The target here is a tetratricopeptide repeat protein from Megasphaera stantonii, possibly one domain of a longer chain. Repeats of this family are pairs of helices that stack side by side and often serve as docking surfaces for other proteins. The binder is a nanobody. No laboratory measurements stand behind what follows: structures, contacts and binding effects are all computed predictions.

Target sequence: MRPQNNLGYLYEMGKGVEKDEARAAALYEQAAFAGDGPAQNNLGQLYRDGRGVAQDLQQAAYWFALSAASGYTEGIKNYIHALEHGEGVRQDTQQAAYWHNMLHELEKP

Starting binder sequence: QVQLQESGGGLVQAGGSLRLSCAASGNIRGIDIIGWYRQAPGKEREFVAGILGGRFTSYADSVKGRFTISRDNAKNTVYLQMNSLKPEDTAVYYCAVFVIFPGRVGEDDDYWGQGTQVTVSS

Modelled complex:
């Protein structure tokens, strides 16, 4: 994980600092643009929930998709949910089936 | 803007092999998912194999160890090598491309081929 993602998490949760979701989003964004799968997922969650940024389900799905493409399992789970429910992305159960199988492979012991 | 053409289907005896090809006539990015799906008579279309980024491959449990998906970016073509074929592999096989677009929601995110018949006789 990138240091910006770690610091973003501290601000999101208010751990050792005053909680600041806008600052968390800015830090996650720096790491997400650098290709950090965990940061991409965290930024997607903030867009999905409208925390620190205005809610934007299309932005959420975009960042979840990139996190999933990096192989980050939580990003895959969030992208599957978006595909199955049409949240910020057209509902696509066939693409979701691919991700379900990939997730199964990645979570093998 | 992406058109897919499957080839390589046919009739084969159980235990035999076939190699399916999916040639694309458009631009397929490295982050797009390319997959093989199949539909047997009276059944729903099911996932067979997929590849993302040229390296994340995944297979349905029913084909693991027998089928191999691969991609030739220079030829814009995806292959499905099918070994140790069984009568239950009989189906129409479809190639699909799932396009991941930043910030987009659209009805044209997926591209499907016309399908190629695979028949495995005992």
């Amino acid at each position: 994980m990138r240091p910006q993602n770690n610091l973003g998490y501290l601000y999101e949760m208010g751990k050792g600092v005053e909680k600041d979701e806008a600052r968390a989003a800015a830090l996650y964004e720096q790491a997400a643009f650098a290709g950090d799968g965990p940061a991409q997922n965290n930024l997607g969650q903030l867009y999905r929930d409208g925390r620190g940024v205005a809610q934007d389900l299309q932005q959420a799905a975009y960042w979840f998709a990139l996190s999933a493409a990096s192989g980050y399992t939580e990003g895959i789970k969030n992208y599957i949910h978006a595909l199955e429910h049409g949240e910020g992305v057209r509902q696509d159960t066939q693409q979701a089936a691919y991700w379900h199988n990939m997730l199964h492979e990645l979570e093998k012991p | 803007q992406v058109q897919l053409q499957e080839s390589g289907g046919g009739l084969v005896q159980a235990g035999g092999s076939l190699r399916l090809s999916c040639a694309a006539s458009g631009n397929i990015r490295g982050i797009d998912i390319i997959g093989w799906y199949r539909q047997a008579p009276g059944k729903e279309r099911e996932f067979v194999a997929g590849i993302l980024g040229g390296r994340f491959t995944s297979y349905a449990d029913s084909v693991k160890g027998r089928f191999t998906i691969s991609r030739d970016n220079a030829k814009n073509t995806v292959y499905l090598q099918m070994n140790s074929l069984k009568p239950e592999d009989t189906a129409v096989y479809y190639c699909a491309v799932f396009v991941i677009f930043p910030g987009r929601v659209g009805e044209d995110d997926d591209y499907w081929g016309q399908g190629t018949q695979v028949t495995v006789s005992s």

Both chains are numbered sequentially from their first residue, so the binder's numbers are not a standard antibody scheme.

In the starting model, the binder sits mostly against a target helix running from Q94 to L106. From CDR1, binder I33 rests on target Q95, Y98 and W99. From CDR2, L52 covers A69, Y98 and W99, F56 lies on S70 and M102, and S58 hydrogen-bonds to the backbone of N101 and M102. CDR3 reaches the other side of the site: F98 lies on Q94 and Q95, P102 on Y62, V105 on V89, and D110 pairs with the positive charge of R90. The framework helps too, through Y37, F47, K64 and W112.

Each round below tries one or more swaps on the running best, the best design so far. Try to guess each answer before reading it.

## Round 1: F56→I + G103→D

What happens when CDR2's aromatic F56 becomes the branched, aliphatic isoleucine, while G103 in CDR3 gains a negative charge?

Prediction: the pair is expected to help, and both swaps carry forward. F56 lies on target S70 and M102; I56 lies on M102 and L106, a greasier pairing. Residue 103 has no steady target contact before or after. The whole pose shifts, and K64 loses its salt bridge with target E105, so the gain can't be assigned to either swap.

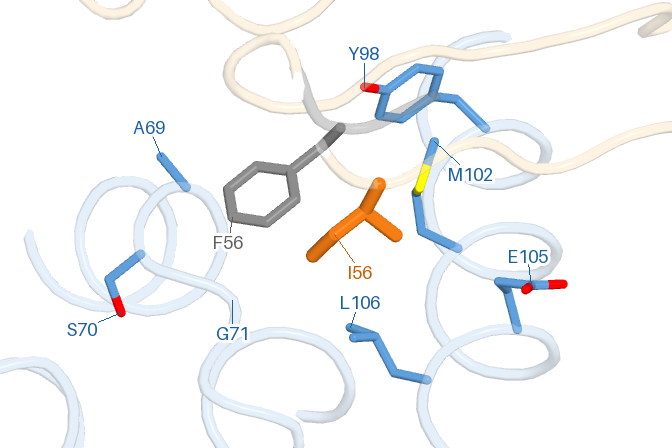
Close-up of F56→I, with the old side chain in gray, the new one in orange and target residues, including S70, Y98, M102 and L106, in blue. Throughout, dashed lines are the polar contacts of just the one model drawn; the discussion ignores those that don't recur across predictions.

## Round 2: F98→M + P102→Q

Can CDR3 trade aromatic F98 for flexible methionine, and P102 for polar glutamine?

Prediction: together these are expected to hurt, so the running best stays. F98 rests on target Q95 and Y98, whereas M98 lies on Q94 and Q95 and loses the aromatic neighbor. P102 leaves Y62, and Q102 only grazes V89 and R90. The pose moves again, and new hydrogen bonds from S58 and Y59 to E105 don't compensate. Less greasy contact with the target's tyrosines may be the reason, though the two swaps aren't separated.

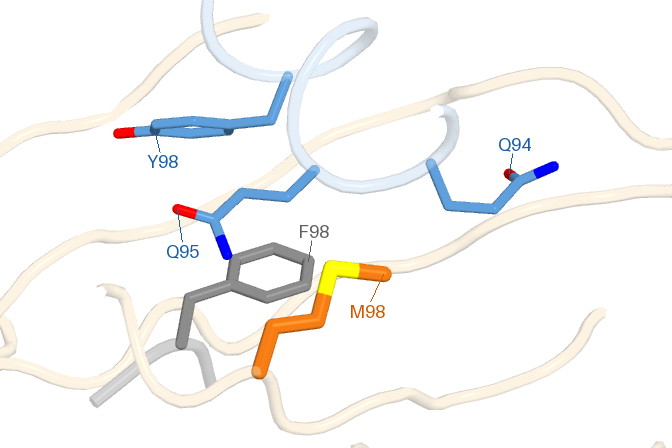
Close-up of F98→M beside target Q94, Q95 and Y98.

## Round 3: I56→V

What does removing one carbon from I56 in CDR2 do?

Prediction: this swap is expected to help, and V56 joins the running best. Both side chains lie on target M102 and L106, so the contacts don't explain the gain. What they do show is that the slightly smaller side chain keeps the same greasy partners.

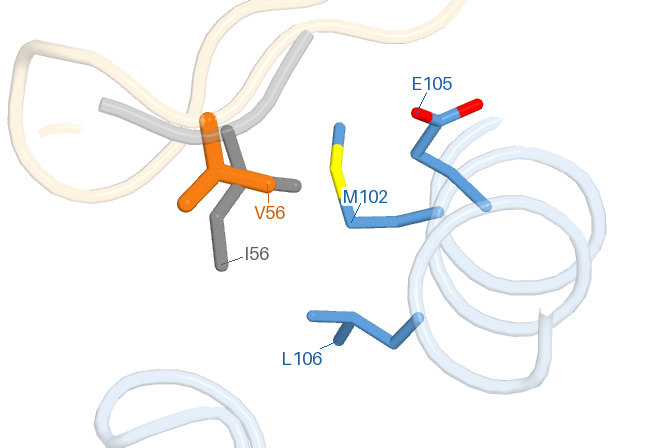
Close-up of I56→V near target M102, E105 and L106.

## Round 4: D109→P

Late in CDR3, D109 lies at the edge of target R90. What if it becomes proline?

Prediction: a large loss is expected, and D109 stays. The old residue makes only marginal contact with R90, and P109 makes none that lasts. Neighboring D110 even gains a salt bridge with R90, so the contacts don't account for the result. Proline restricts the backbone, which may suit this loop poorly.

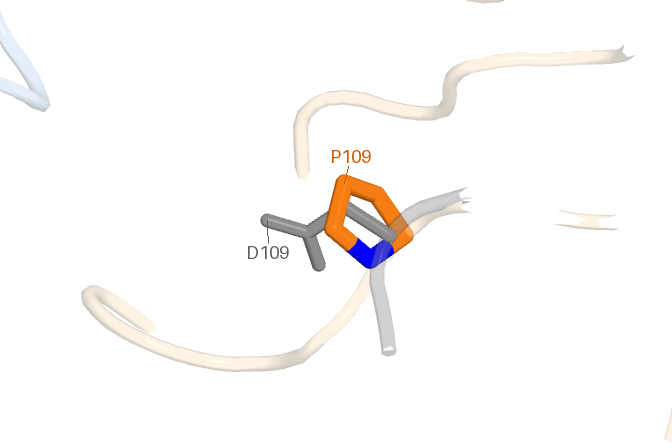
Close-up of D109→P, where no target residue is close enough to be drawn.

## Round 5: D108→I

Next door, D108 has no steady target contact. Is it free to become greasy isoleucine?

Prediction: it is expected to hurt badly, and the swap is dropped. The model with I108 gives no placement that can be trusted, so there are no new contacts to compare. A charged side chain has been replaced by one that avoids water, which may disturb the loop, but that is only an inference.

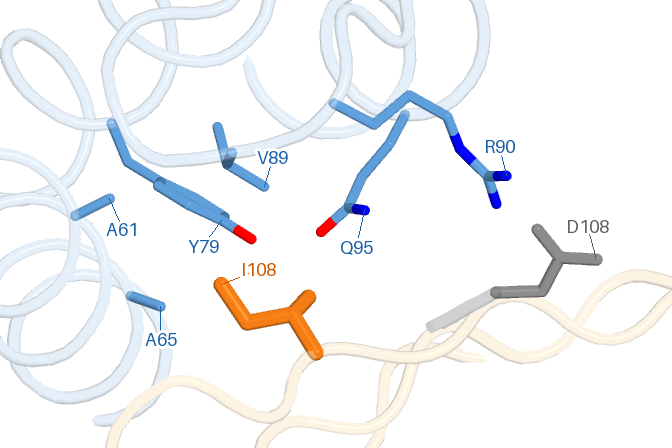
Close-up of D108→I, with the variant laid onto the earlier design's pose, near target Y79, V89, R90 and Q95.

## Round 6: F98→D

F98 in CDR3 rests on target Q95 and Y98. What if it carries a negative charge instead?

Prediction: expect severe harm; F98 stays. With D98 the modelled complex has no reliable arrangement. A small charged group can't replace the greasy, aromatic surface that F98 offers Y98, and that is the likely reason.

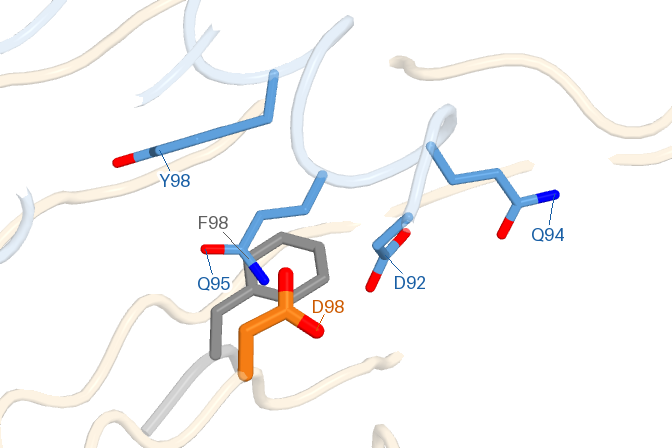
Close-up of F98→D near target D92, Q94, Q95 and Y98.

## Round 7: S58→Y

S58 in CDR2 hydrogen-bonds to the backbone of target N101 and lies against N101 and M102. Would a large tyrosine do more?

Prediction: no, it is expected to hurt badly, and S58 remains. The model can't settle on a dependable pose with Y58. Since serine already sits close to the target helix, the added bulk probably has no room.

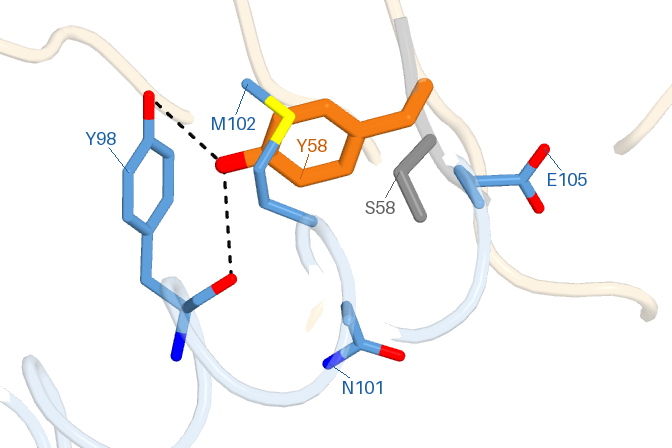
Close-up of S58→Y near target Y98, N101, M102 and E105.

## Round 8: Y59→W + F98→W

Does more aromatic surface help if Y59 in CDR2 and F98 in CDR3 both become tryptophan?

Prediction: the double swap is expected to do great harm and isn't kept. Y59 has only a marginal contact with target N101, while F98 lies on Q95 and Y98; with both tryptophans, neither position can be placed with confidence. Tryptophan is larger than either residue it replaces, so crowding is plausible, but which swap does the damage is unknown.

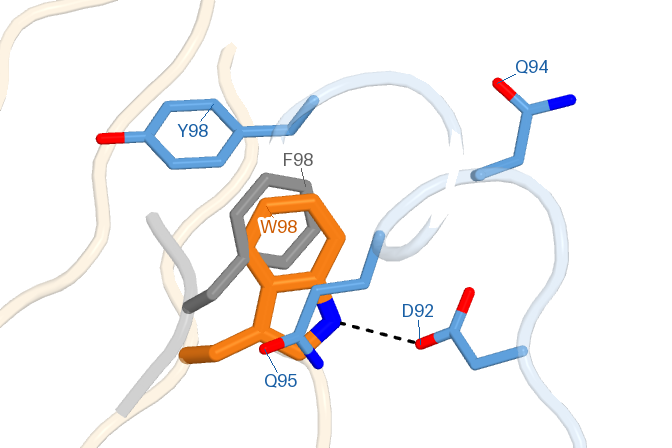
Close-up of F98→W near target D92, Q94, Q95 and Y98.

## Round 9: G35→Y

G35, in CDR1, lies at the edge of target Y98 with no side chain of its own. What does a tyrosine do there?

Prediction: a heavy loss is expected, and glycine stays. The variant has no pose worth trusting. Putting a large ring where there was only a hydrogen most likely causes crowding.

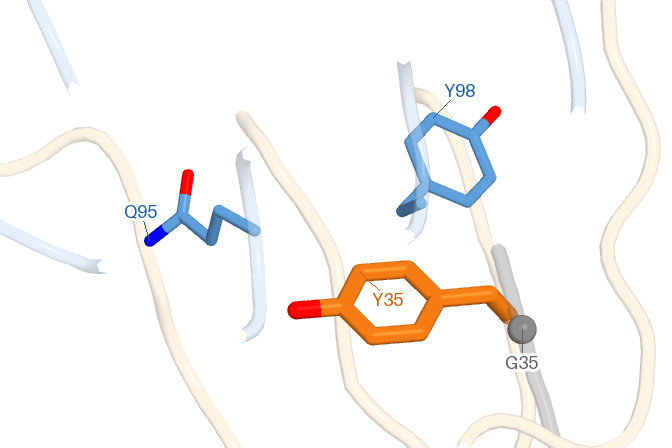
Close-up of G35→Y near target Q95 and Y98.

## Round 10: S58→A

Back at S58, what if the hydroxyl is removed altogether, along with its hydrogen bond to the backbone of target N101?

Prediction: this is expected to help greatly, and A58 enters the running best. The hydrogen bond goes, but A58 still lies against N101 and M102. Burying a polar group costs it its contact with water, and one hydrogen bond may not repay that cost. Together with the tyrosine result, this suggests a spot that favors a small, nonpolar side chain.

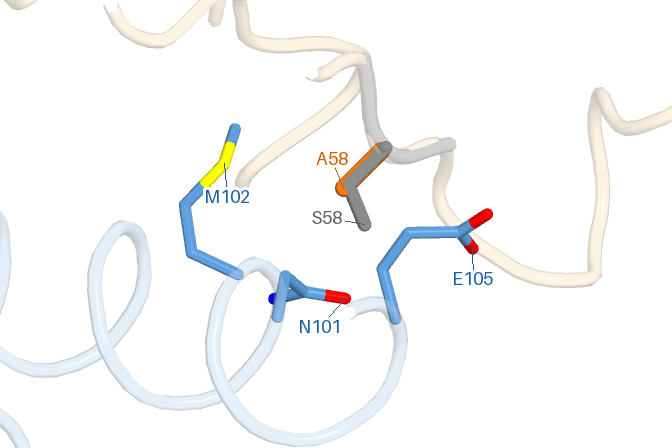
Close-up of S58→A beside target N101, M102 and E105.

## Round 11: I34→V + F98→Q

Can I34 in CDR1 be trimmed to valine while F98 in CDR3 becomes polar glutamine?

Prediction: the combination is expected to hurt badly, so neither swap is kept. I34 only grazes target Y98, while F98 lies on Q95 and Y98. The new model offers no firm pose for either replacement. Losing the aromatic ring at 98 is a reasonable suspect, but the pair doesn't prove it.

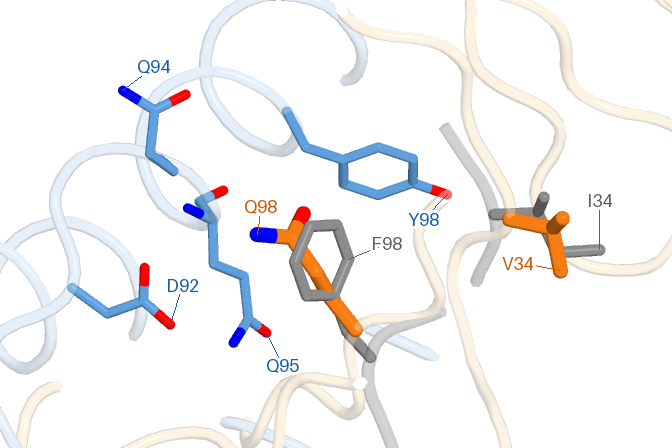
Close-up of F98→Q and I34→V, with the variant laid onto the earlier design's pose, near target Q94, Q95 and Y98.

## Round 12: V56→L + F98→V

What if CDR2 gets a longer aliphatic residue at 56, while CDR3 gets a shorter one at 98?

Prediction: much weaker binding is expected, and the running best is unchanged. L56 gains target M102 while keeping L106. V98, however, keeps only Q95 and loses Y98, and V105 comes away from Q58. The smaller side chain at 98 may leave too little greasy surface, though this round alone can't separate the swaps.

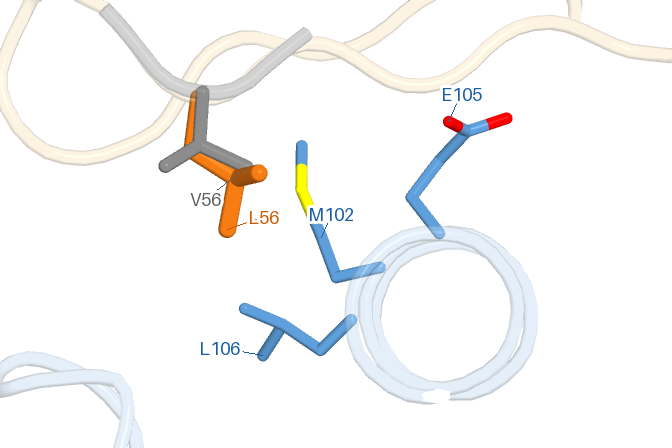
Close-up of V56→L near target M102, E105 and L106.

## Round 13: V56→L

What does the same leucine do by itself, with F98 left in place?

Prediction: it is expected to make essentially no difference, and V56 stays. Again L56 reaches target M102 as well as L106, yet the extra contact brings no predicted gain. Compared with the previous round, this places the large loss on F98→V, or on its combination with leucine, and not on leucine alone.

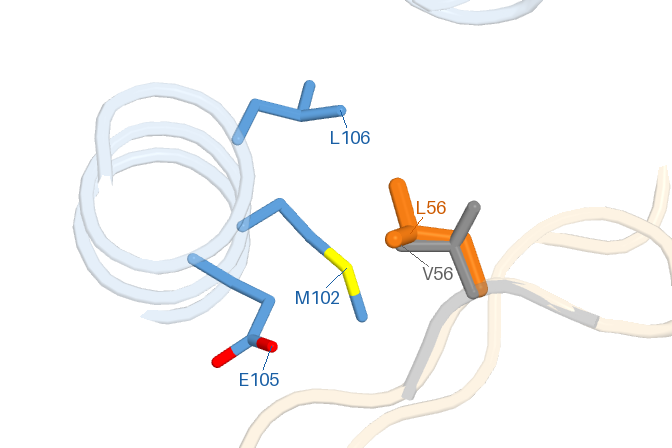
Close-up of V56→L on its own, near target M102, E105 and L106.

## Round 14: D109→P

Now that A58 is in place, does proline at 109 fare differently?

Prediction: it is still expected to hurt, though less severely than before, and D109 stays. Neither residue has a steady target contact. Elsewhere, V56 gains target M102 while I100 in CDR3 loses Y62. Proline's restraint on the loop remains a possible cause, and it fits both attempts.

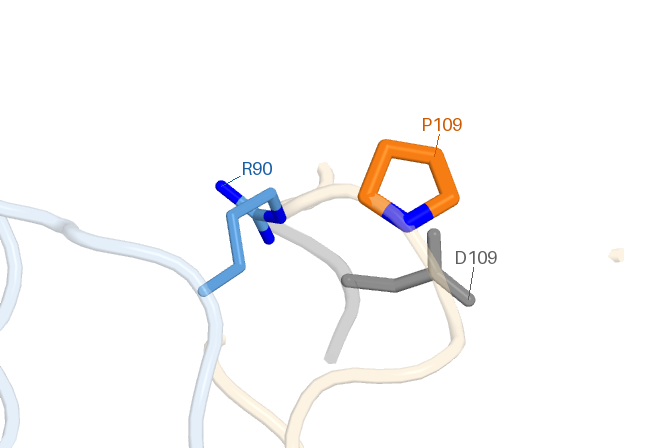
Close-up of D109→P, with the old binder laid onto the new pose, near target R90.

## Round 15: D110→Y

D110, near the end of CDR3, hydrogen-bonds to target Q95 but sits close to the like charge of D92. Would an uncharged tyrosine be better?

Prediction: the swap is expected to hurt and isn't adopted. Y110 only grazes Q95. I33 gains A69, R55 gains a hydrogen bond to the backbone of S70, and V56 gains M102, yet these don't make up the difference. Losing the acid's hydrogen bond seems to cost more than escaping D92 returns.

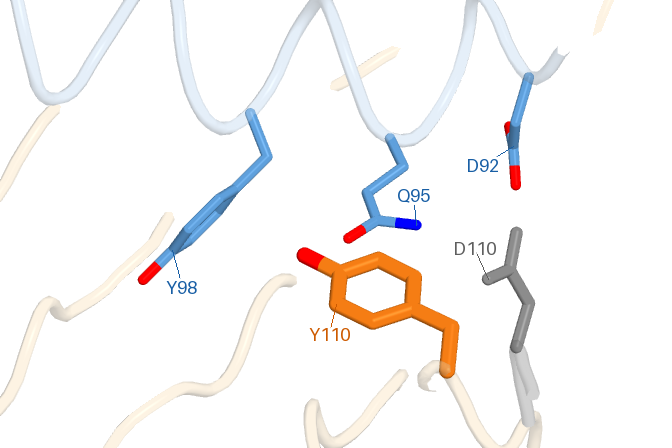
Close-up of D110→Y near target D92, Q95 and Y98.

## Round 16: F98→H

Histidine is also a ring, but a smaller and more polar one. Can it stand in for F98?

Prediction: serious harm is expected, and phenylalanine stays. H98 keeps target Q95 but loses Y98. In addition, Y37 drops its hydrogen bond to the backbone of Q94, and I100 loses Y62. A ring alone is apparently not enough; its greasy character seems to matter.

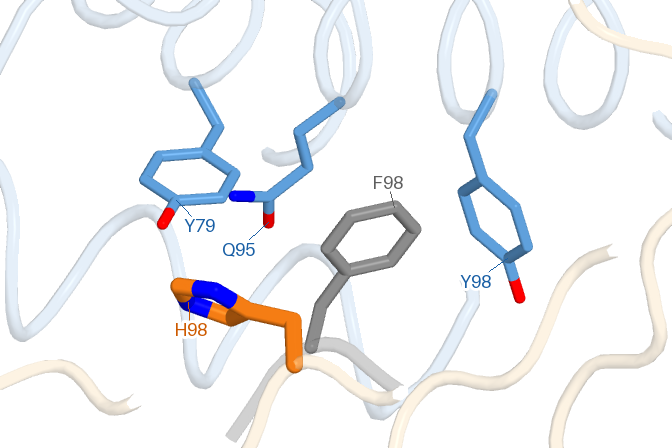
Close-up of F98→H near target Y79, Q95 and Y98.

## Round 17: G50→S + Y59→N

Two CDR2 residues lie at the edge of the site: G50 by target Y98 and M102, and Y59 by N101. Can they become serine and asparagine?

Prediction: together they are expected to hurt badly, and both are rejected. The model finds no convincing pose for either. Even a small side chain at 50 may crowd the target, but the contribution of each swap stays unresolved.

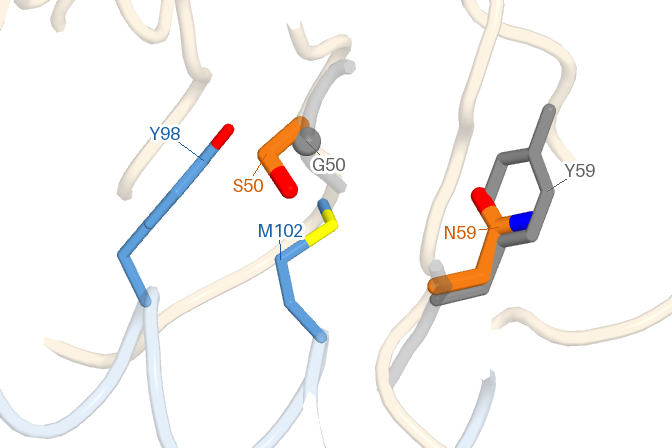
Close-up of G50→S and Y59→N, with the variant laid onto the earlier design's pose, near target Y98 and M102.

## Round 18: I51→L

I51 in CDR2 hydrogen-bonds to target Y98 through its own backbone. Does changing its side chain to leucine matter?

Prediction: hardly at all; the swap is expected to be neutral, and I51 stays. The backbone hydrogen bond survives, as it can when only the side chain changes. V56 picks up target M102 and E105, without a predicted benefit.

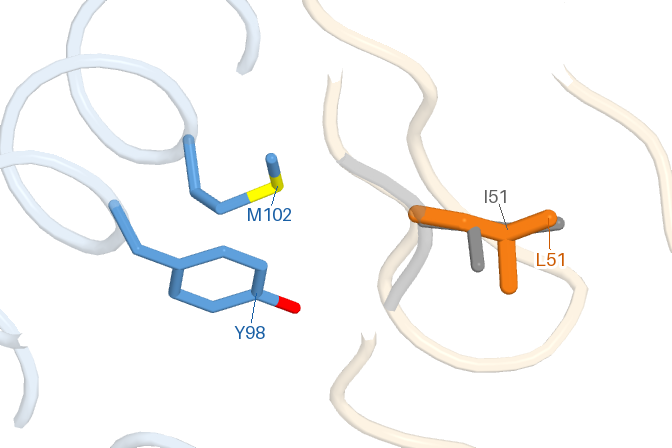
Close-up of I51→L near target Y98 and M102.

## Round 19: I34→Q + I100→L

What if I34 in CDR1 becomes polar glutamine, while I100 in CDR3 becomes its isomer leucine?

Prediction: the pair is expected to help, and both swaps are adopted. Q34 grazes target Y98 just as I34 does. L100 keeps A65 but gives up Y62 and L66. Around them, I33 gains Q95, V56 gains M102 and F101 gains A61, while F98 loses Y98 and V105 loses Q58 and Y62. With contacts both won and lost, the reason is unclear, and neither swap can claim the credit.

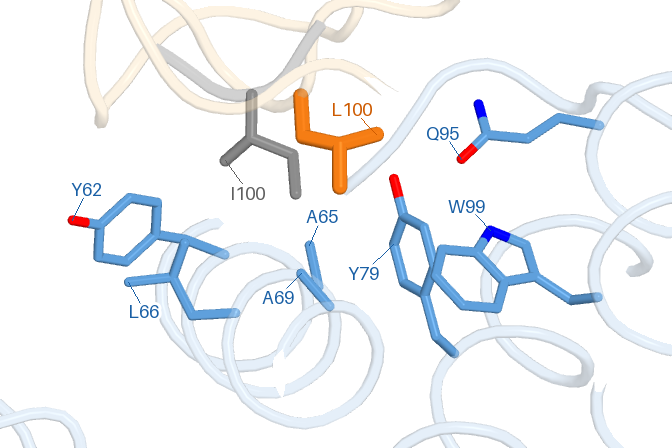
Close-up of I100→L near target Y62, A65, L66 and Y79.

## The design that results

The last running best is the overall best, and it is predicted to bind far better than the start. It carries F56→V, S58→A, G103→D, I34→Q and I100→L.

Final binder sequence: QVQLQESGGGLVQAGGSLRLSCAASGNIRGIDIQGWYRQAPGKEREFVAGILGGRVTAYADSVKGRFTISRDNAKNTVYLQMNSLKPEDTAVYYCAVFVLFPDRVGEDDDYWGQGTQVTVSS

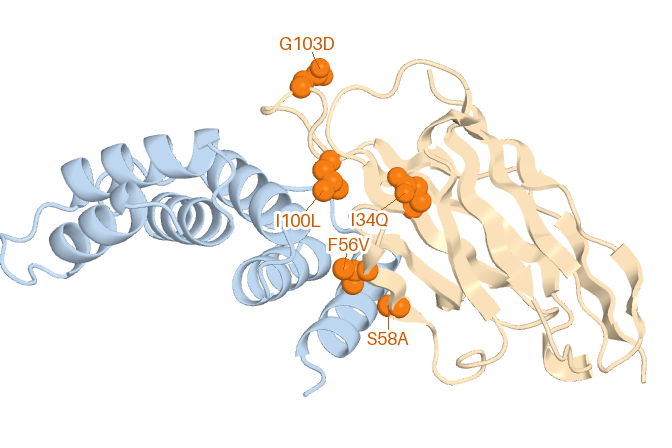
The whole final complex, with the target in pale blue, the binder in pale orange and the side chains that differ from the start as orange spheres.

## What this target wants from a binder

The predictions favor a greasy center with well-placed acids at the edge. The clearest position is 98, where phenylalanine beats every alternative tried. Aspartate and histidine fail there on their own; methionine, tryptophan, glutamine and valine fail alongside other swaps, so their verdicts are less certain. In the final model F98 rests on target Q95 and no longer on Y98, so its value can't be reduced to one contact.

Against target M102 and L106, position 56 suits a modest aliphatic side chain: valine beats isoleucine, and leucine matches valine. Beside N101 and M102, position 58 wants alanine, with serine weaker and tyrosine far worse. Losing a hydrogen bond can be worthwhile when a buried polar group goes with it.

Near target R90, the predictions favor keeping the acids. In the final model D110 and E107 form salt bridges with R90, and D108 hydrogen-bonds to Y79 and Q95. Isoleucine at 108 and tyrosine at 110 are both unfavorable, as is proline at 109 in two backgrounds.

Glycine at 35 should stay, since tyrosine there is strongly disfavored. Changes at 50 and 59 look risky, but they were only tried in combination. Position 51 accepts isoleucine or leucine. Q34 and L100 are favored as a pair, and D103 arrived with a swap at 56, so their separate worth is open. Y37, F47 and W112 also touch the target helix, but no swap tests them.